Q: The target is interleukin-1 from Terrapene carolina triunguis: DFHKAGLAPCGVCCSLLWDVAQKSLYLRNNQLVAGYLQGSNSALEEKIYCVTNRFFKPEKFPIILGIQEGRRSLACGTGASPVLQLEDMNITELSRGGNETTRFIFFRSYKDGMWRFESAANPGWLLCTSAQSNEPLGLTLHQDAAHIVDFYFQLF

The starting binder is a 77-residue minibinder: QLTPEQRSLLEQIRRAIREDGVRPGKPPKEPVELSYGDRPLQLLIRTRDNIFQLQDRRGDFYLIRLSPDGESIEFAS

The two are predicted to dock like this:
Amino acid sequence: DFHKAGLAPCGVCCSLLWDVAQKSLYLRNNQLVAGYLQGSNSALEEKIYCVTNRFFKPEKFPIILGIQEGRRSLACGTGASPVLQLEDMNITELSRGGNETTRFIFFRSYKDGMWRFESAANPGWLLCTSAQSNEPLGLTLHQDAAHIVDFYFQLF
Amino acid sequence: QLTPEQRSLLEQIRRAIREDGVRPGKPPKEPVELSYGDRPLQLLIRTRDNIFQLQDRRGDFYLIRLSPDGESIEFAS
Repeated sequence: DFHKAGLAPCGVCCSLLWDVAQKSLYLRNNQLVAGYLQGSNSALEEKIYCVTNRFFKPEKFPIILGIQEGRRSLACGTGASPVLQLEDMNITELSRGGNETTRFIFFRSYKDGMWRFESAANPGWLLCTSAQSNEPLGLTLHQDAAHIVDFYFQLF
Repeated sequence: QLTPEQRSLLEQIRRAIREDGVRPGKPPKEPVELSYGDRPLQLLIRTRDNIFQLQDRRGDFYLIRLSPDGESIEFAS
């Protein structure tokens, strides 16, 4: 809702997130995938809910991302080949957490109208979509021909 | 009626549209620097629904909507 009371920060923000190749995000087989949604299938697009986290330094622009009104969060596994997962964790509960929430934190950056999201748990690894349609979102260390790391991110 | 800070923000938004080429649905190449009182803000995008997405230095997001005539603003709750 909009009102005249004054400037206040969003708590849980609702947004759309899509890659620079214009692929929309949707849920398939319990995984978040990126693809082109046409006609009535555009209703499948997942809204991305977000909150900031107060534990990490604000100049790194920490953010927690979720789906389904924030009831499920995007989480980064660790190791030699980190993977992106969905966990049944409410993003509002995570927003006030400390070091134990690191796997849910992305550091966002903005350039030329586009956003990148770096996994806090895996320094240097970025949220990505595949250049191929209808593939799951993942993490990649490098942008290359197979991985898209630039996104449009718009709150509403 | 708008407060002085709110009116200043409104005028800064109007200037961004007029002078910085802030167009609906087209994110600017660089965020537009604004202020609200003593608080620095950045304008990130103007949506096709005339909503302006701002952020502060802490990374908190703010949404405002400009009236169609450009004479008033409203704030998200």

Where do they meet?

A: The binder's strands lie against the target's N-terminal stretch, D1 to C10, its C-terminal end around L155, and a patch from R108 to W115. All structures and changes in binding here are predicted, not measured. Replacements are always in the binder, and each variant is compared with the parent sequence, the best so far.

Q: R39, in strand 2, grazes target L7. Does R39K strengthen or weaken the modelled complex?

A: It does neither. Lysine makes no steady contact, so the position seems peripheral.

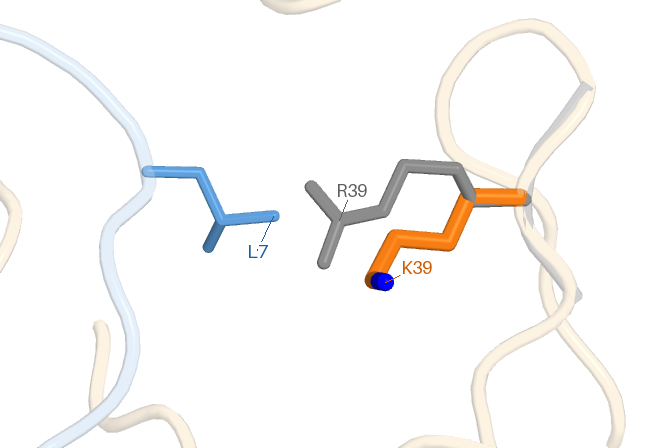
R39K near target L7, with the old side chain gray, the new one orange and target residues blue. The close-ups each come from a single predicted structure, whose polar contacts are dashed; the description keeps to bonds found in a majority of the models.

Q: F75, in strand 5, makes backbone hydrogen bonds to target H3 and touches K4, G6 and L7. Does F75M do anything to predicted binding?

A: Not really. Methionine loses the H3 bonds and K4 contact, but covering G6 and L7 may suffice.

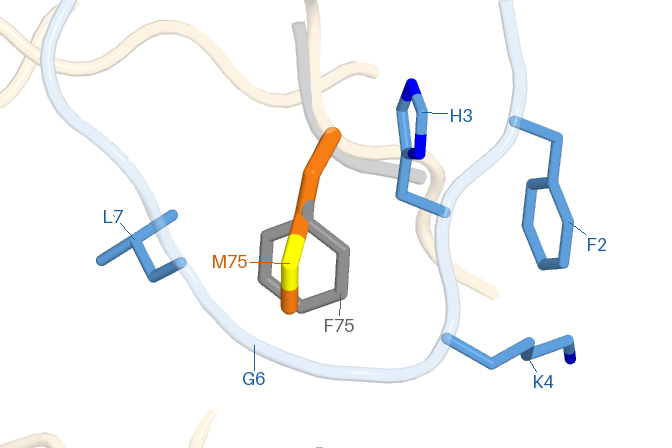
F75M beside target H3, K4, G6 and L7.

Q: L44, in strand 2, touches target W115 and bonds to Y110 through its backbone; A76, in strand 5, touches target F2. Does L44F with A76K weaken or strengthen the predicted association?

A: It strengthens it, and this becomes the parent sequence. F44 gives up the hydrogen bond but rests against both target rings, while K76 reaches target F156 as well as F2. Fuller coverage of aromatic surface may explain the gain, though neither replacement is isolated.

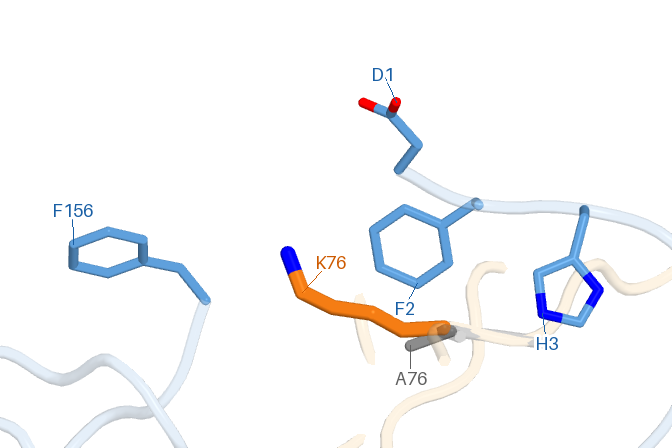
A76K near target F2 and F156.

Q: I45, in strand 2, brushes target Q154; E74, in strand 5, touches target F2 and H3. What does I45Q with E74R do to computed binding?

A: It strengthens binding, and both carry forward. Q45 settles against target Q154, and R74 extends to target K4. The added contact may outweigh bringing positive charges together, but the credit can't be divided.

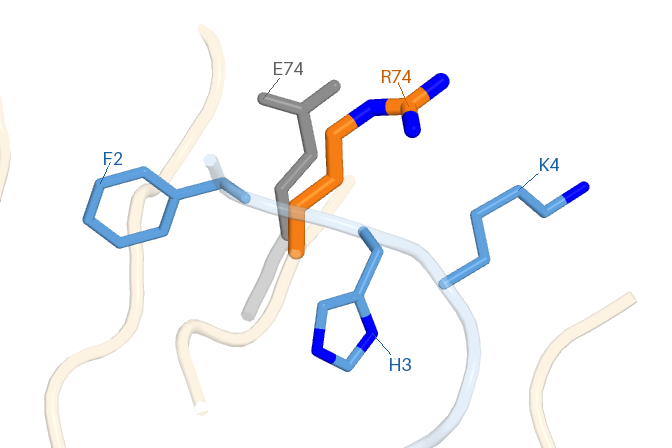
E74R beside target F2, H3 and K4.

Q: In strand 4, Y62 lies along target L7, A8 and P9, and L63 against target F2, C10, L155 and F156. Does Y62F with L63Q show enhanced predicted affinity over the parent sequence?

A: No, comparable. F62 keeps the same neighbours, suggesting the hydroxyl is dispensable. Q63 loses target C10 but hydrogen-bonds to the F156 backbone, perhaps compensating.

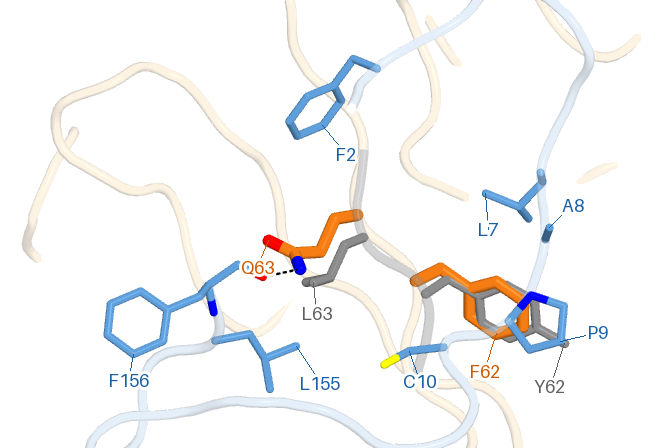
Y62F and L63Q among target F2, L7 to C10, L155 and F156.

Q: F75 covers target G6 and L7, and the final residue, S77, hydrogen-bonds to target H3. What's the verdict on F75Y with S77N?

A: Neutral, with predicted binding unchanged. Y75 also touches target H3 and K4, while N77 trades its bond for contact with target A8. These changes may balance.

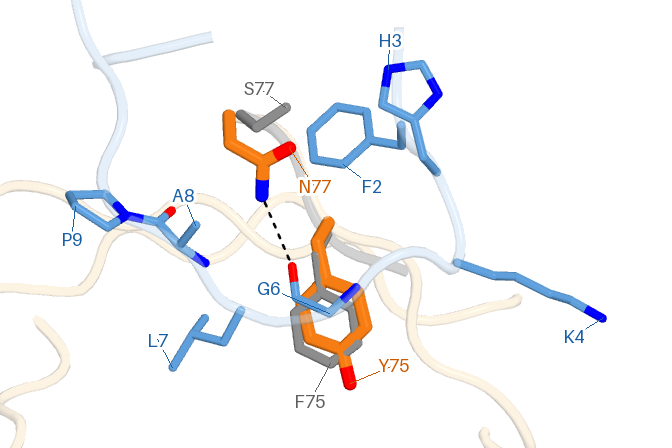
F75Y and S77N near target H3, K4, L7 and A8.

Q: Q45 rests against target Q154, and Y62 along target L7 to P9. Does Q45H with Y62E strengthen or weaken the modelled complex?

A: It weakens it. Both keep their neighbours, so contacts alone don't explain this. A carboxylate may suit that nonpolar stretch poorly, though histidine could contribute.

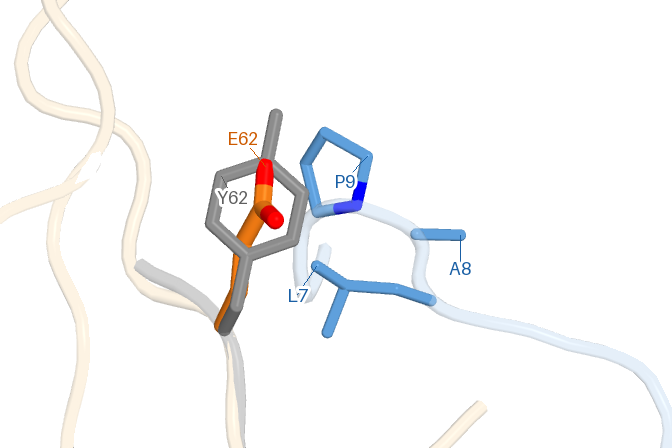
Y62E against target L7, A8 and P9.

Q: Q53, in strand 3, touches target L155 and hydrogen-bonds to its backbone. Does Q53N do anything to predicted binding?

A: Yes, it strengthens it, and N53 joins the parent sequence. Asparagine keeps both interactions, and binder K76 regains a contact with target F156 that comes and goes between models. The shorter amide may make the same bond with less flexibility to surrender.

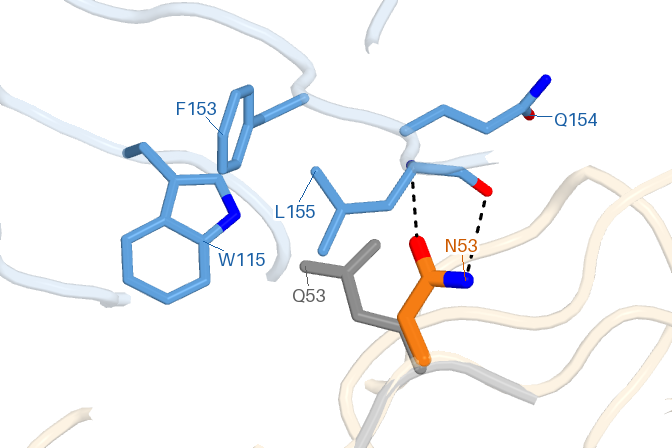
Q53N beside target F153, Q154 and L155.

Q: Loop residue E30 sits near the like-charged target D112, and L63 in the hydrophobic cluster around target C10. Does E30F with L63R weaken or strengthen the predicted association?

A: It weakens it. F30 finds no steady partner. R63 bonds to the target F156 backbone but loses F2 and L155. A charge in this cluster plausibly costs more than easing the repulsion saves.

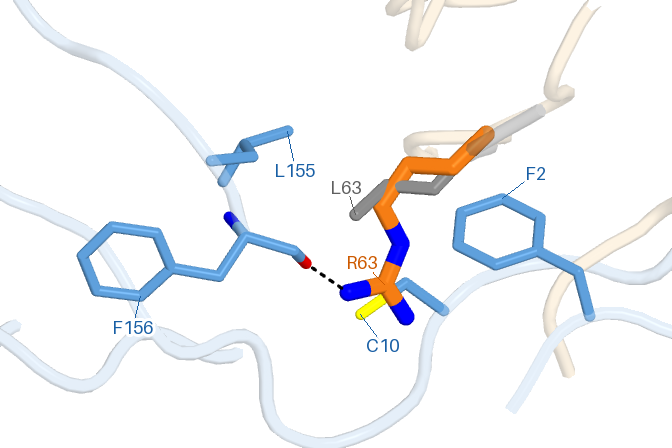
L63R with target F2, C10, L155 and F156.

Q: L63 fills that cluster, and R74 touches target F2, H3 and K4. What does L63P with R74E do to computed binding?

A: It weakens binding greatly. P63 loses target L155 and F156, E74 loses K4, and binder N53 loses its hydrogen bond. Proline probably distorts the strand, although undoing E74R may also matter.

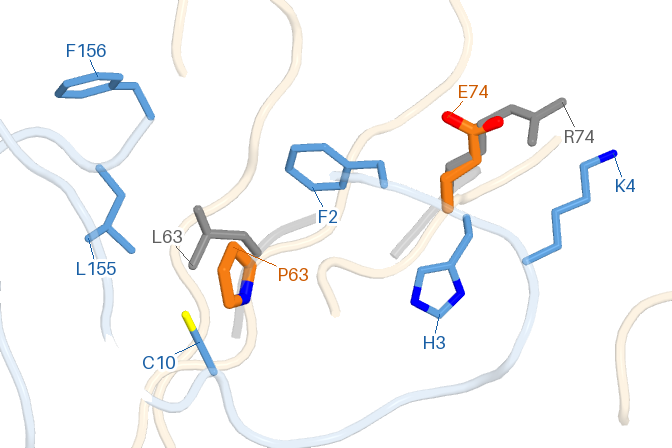
L63P and R74E with target F2 to K4, C10, L155 and F156.

Q: Loop residue K29 touches target D112, and their backbones hydrogen-bond. Does K29G show enhanced predicted affinity over the parent sequence?

A: No, comparable. Glycine keeps the backbone bond, which is probably what counts.

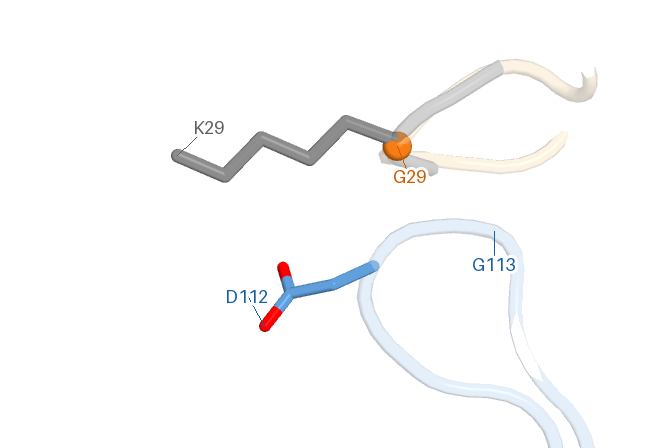
K29G beside target D112 and G113.

Q: I51, in strand 3, touches target F2. Binder F61, in strand 4, pairs its backbone with target C10 and nestles among target C13, C50, I63, R108, F153 and L155. What's the verdict on I51M with F61L?

A: Neutral in the predictions. M51 adds target F156. L61 loses target C50 and I63 but keeps the rest, so a smaller hydrophobe may be adequate.

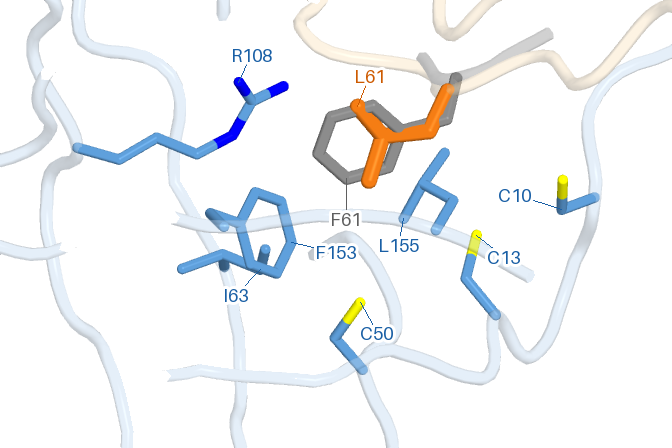
F61L among target C10, C13, C50, I63, R108, F153 and L155.

Q: F75 bonds to target H3 and covers K4, G6 and L7. Does F75Y alone strengthen or weaken the modelled complex?

A: It does neither. Tyrosine preserves those interactions and also leans on H3, but the hydroxyl apparently adds little.

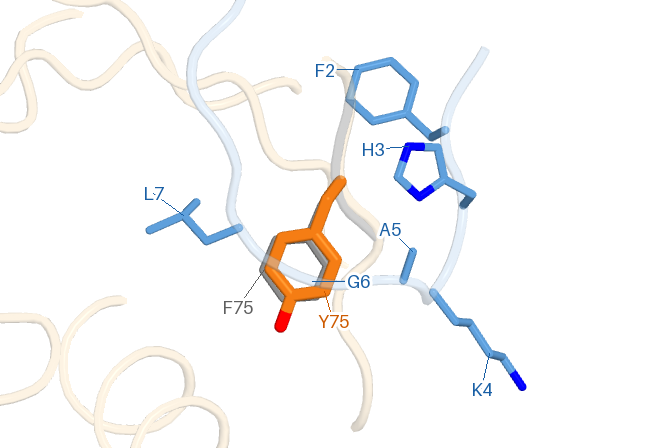
F75Y along target F2 to L7.

Q: N53 bonds to the target L155 backbone; loop residue R58 touches target P58, near the like-charged target R54. Does N53W with R58F do anything to predicted binding?

A: Yes, it weakens it greatly. W53 contacts target C10, C13, L155 and F156 but loses the bond, and F58 touches target R54 and P58. Binder K29 also loses its backbone bond, suggesting that added bulk shifts the binder. Either replacement could be responsible.

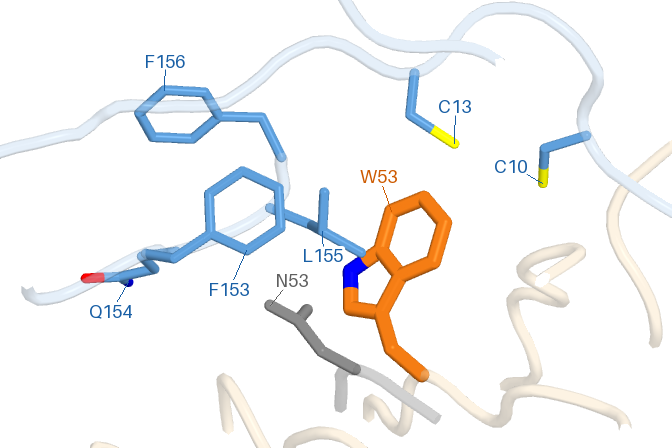
N53W among target C10, C13, L155 and F156.

Q: K29 meets target D112 through both backbone and side chain. Does K29I weaken or strengthen the predicted association?

A: It does neither. Isoleucine keeps both contacts. As with glycine, the positive charge seems unnecessary.

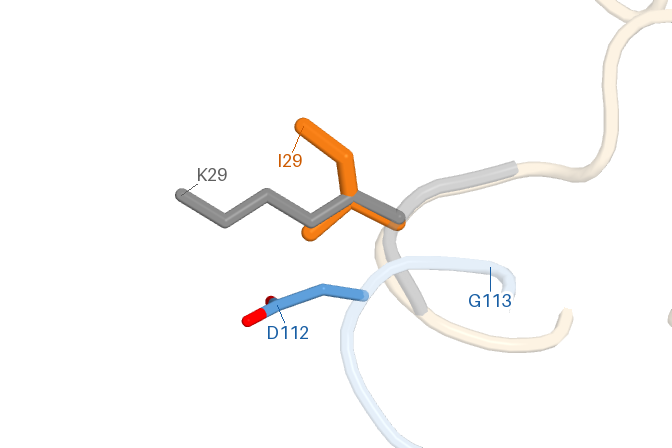
K29I beside target D112 and G113.

Q: L41, in strand 2, skims target L7, and loop residue R57 skims target P58 and F61. What does L41M with R57V do to computed binding?

A: Nothing notable; binding holds steady. Both remain at the fringe, probably too distant to matter.

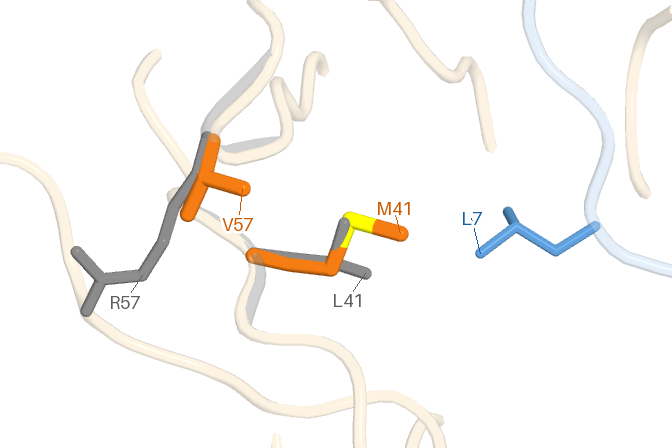
L41M and R57V, with target L7 drawn.

Q: F44 rests on target Y110 and W115, and binder F61 fills the pocket by target C13. Does F44V with F61L show enhanced predicted affinity over the parent sequence?

A: No, comparable. V44 touches both rings and restores the backbone bond to target Y110. L61 loses target C50, I63 and F153. Neither position appears to require an aromatic ring.

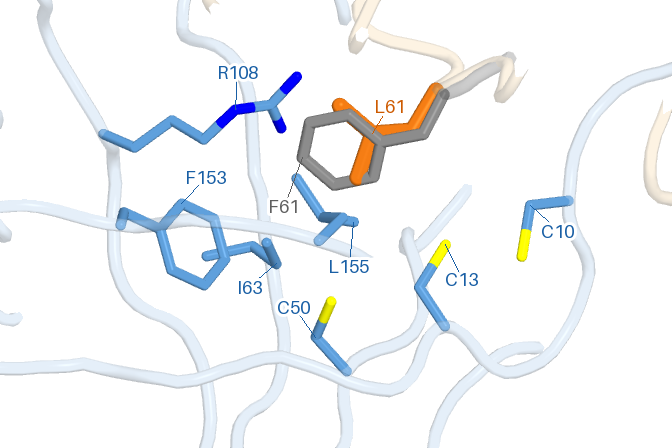
F61L in the pocket of target C13, C50, I63, R108, F153 and L155.

Q: R58 touches target P58, and F75 bonds to target H3 while covering K4, G6 and L7. What's the verdict on R58W with F75Q?

A: Unfavourable, with weaker predicted binding. W58 still touches target P58. Q75 shifts to target F2, L7 and A8, bonding to the A8 backbone instead of H3. Methionine lost the H3 bonds harmlessly, so glutamine's polarity or tryptophan's bulk is a likelier cause.

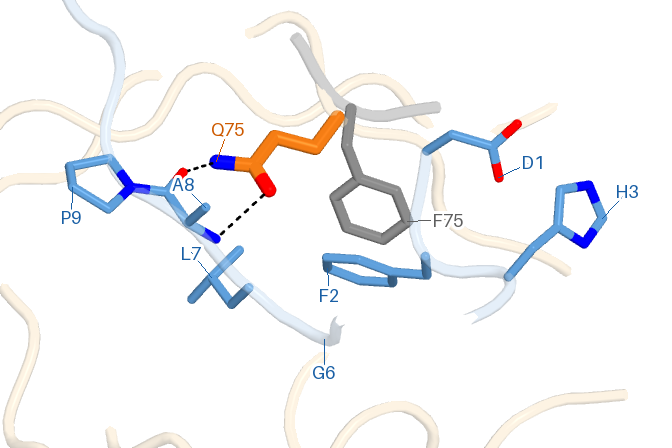
F75Q near target F2, H3, L7 and A8.

Q: L63 contacts target F2, C10, L155 and F156; K76 touches target F2 and F156, bonding to the latter's backbone. Does L63R with K76L strengthen or weaken the modelled complex?

A: It weakens it greatly. R63 retains only target F156, L76 merely grazes target A8, and binder I51 and R65 lose target F2. The cluster around both target ends seems to come apart, perhaps through both replacements.

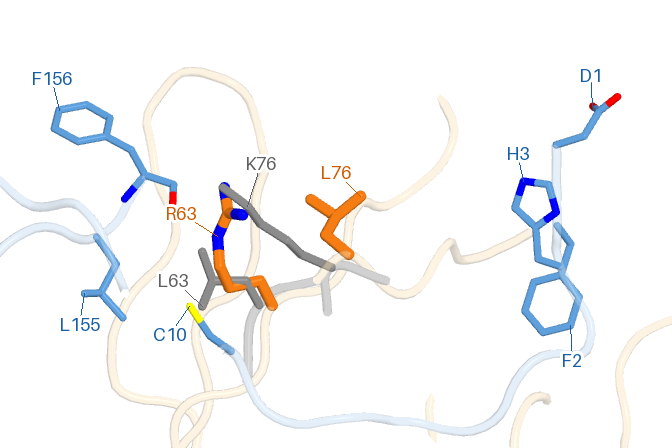
L63R and K76L with target F2, C10, L155 and F156.

Q: Which design is best overall?

A: The one carrying L44F, I45Q, Q53N, E74R and A76K, predicted to bind far better than the start, with a confidently modelled interface.

Its sequence is: QLTPEQRSLLEQIRRAIREDGVRPGKPPKEPVELSYGDRPLQLFQRTRDNIFNLQDRRGDFYLIRLSPDGESIRFKS

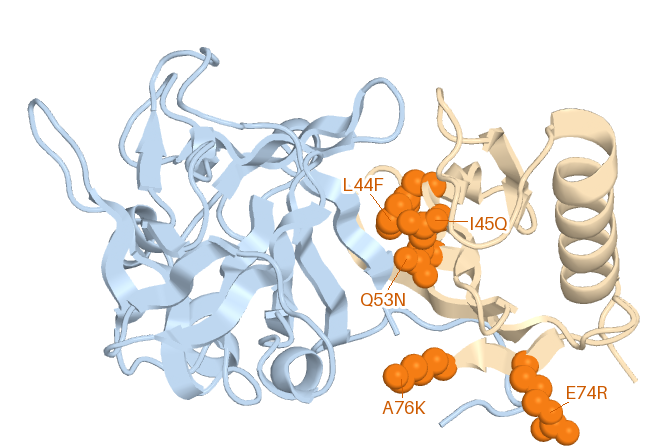
The final complex, with the target pale blue, the binder pale orange and side chains that differ from the start as orange spheres.

Q: What does this target want from a binder?

A: The predictions favour a largely hydrophobic strand 4: phenylalanine or leucine at binder position 61, pairing with target C10; an aromatic at 62 along target L7 to P9; and leucine at 63, where glutamine is also tolerated. Binder D60 keeps a salt bridge to target R54, though it is never varied.

Around that core, they favour a short amide at 53 for the target L155 backbone, the only gain traced to a single replacement. They also favour a hydrophobe at 44 against target Y110 and W115, glutamine at 45, arginine at 74 and lysine at 76, all supported only in combination. Position 75 accepts phenylalanine, tyrosine or methionine, while 29, 39, 41 and 57 seem forgiving.

They disfavour arginine or proline at 63, glutamate at 62, large aromatics at 53 or 58, glutamine at 75 and leucine at 76, although each of those warnings comes from paired replacements.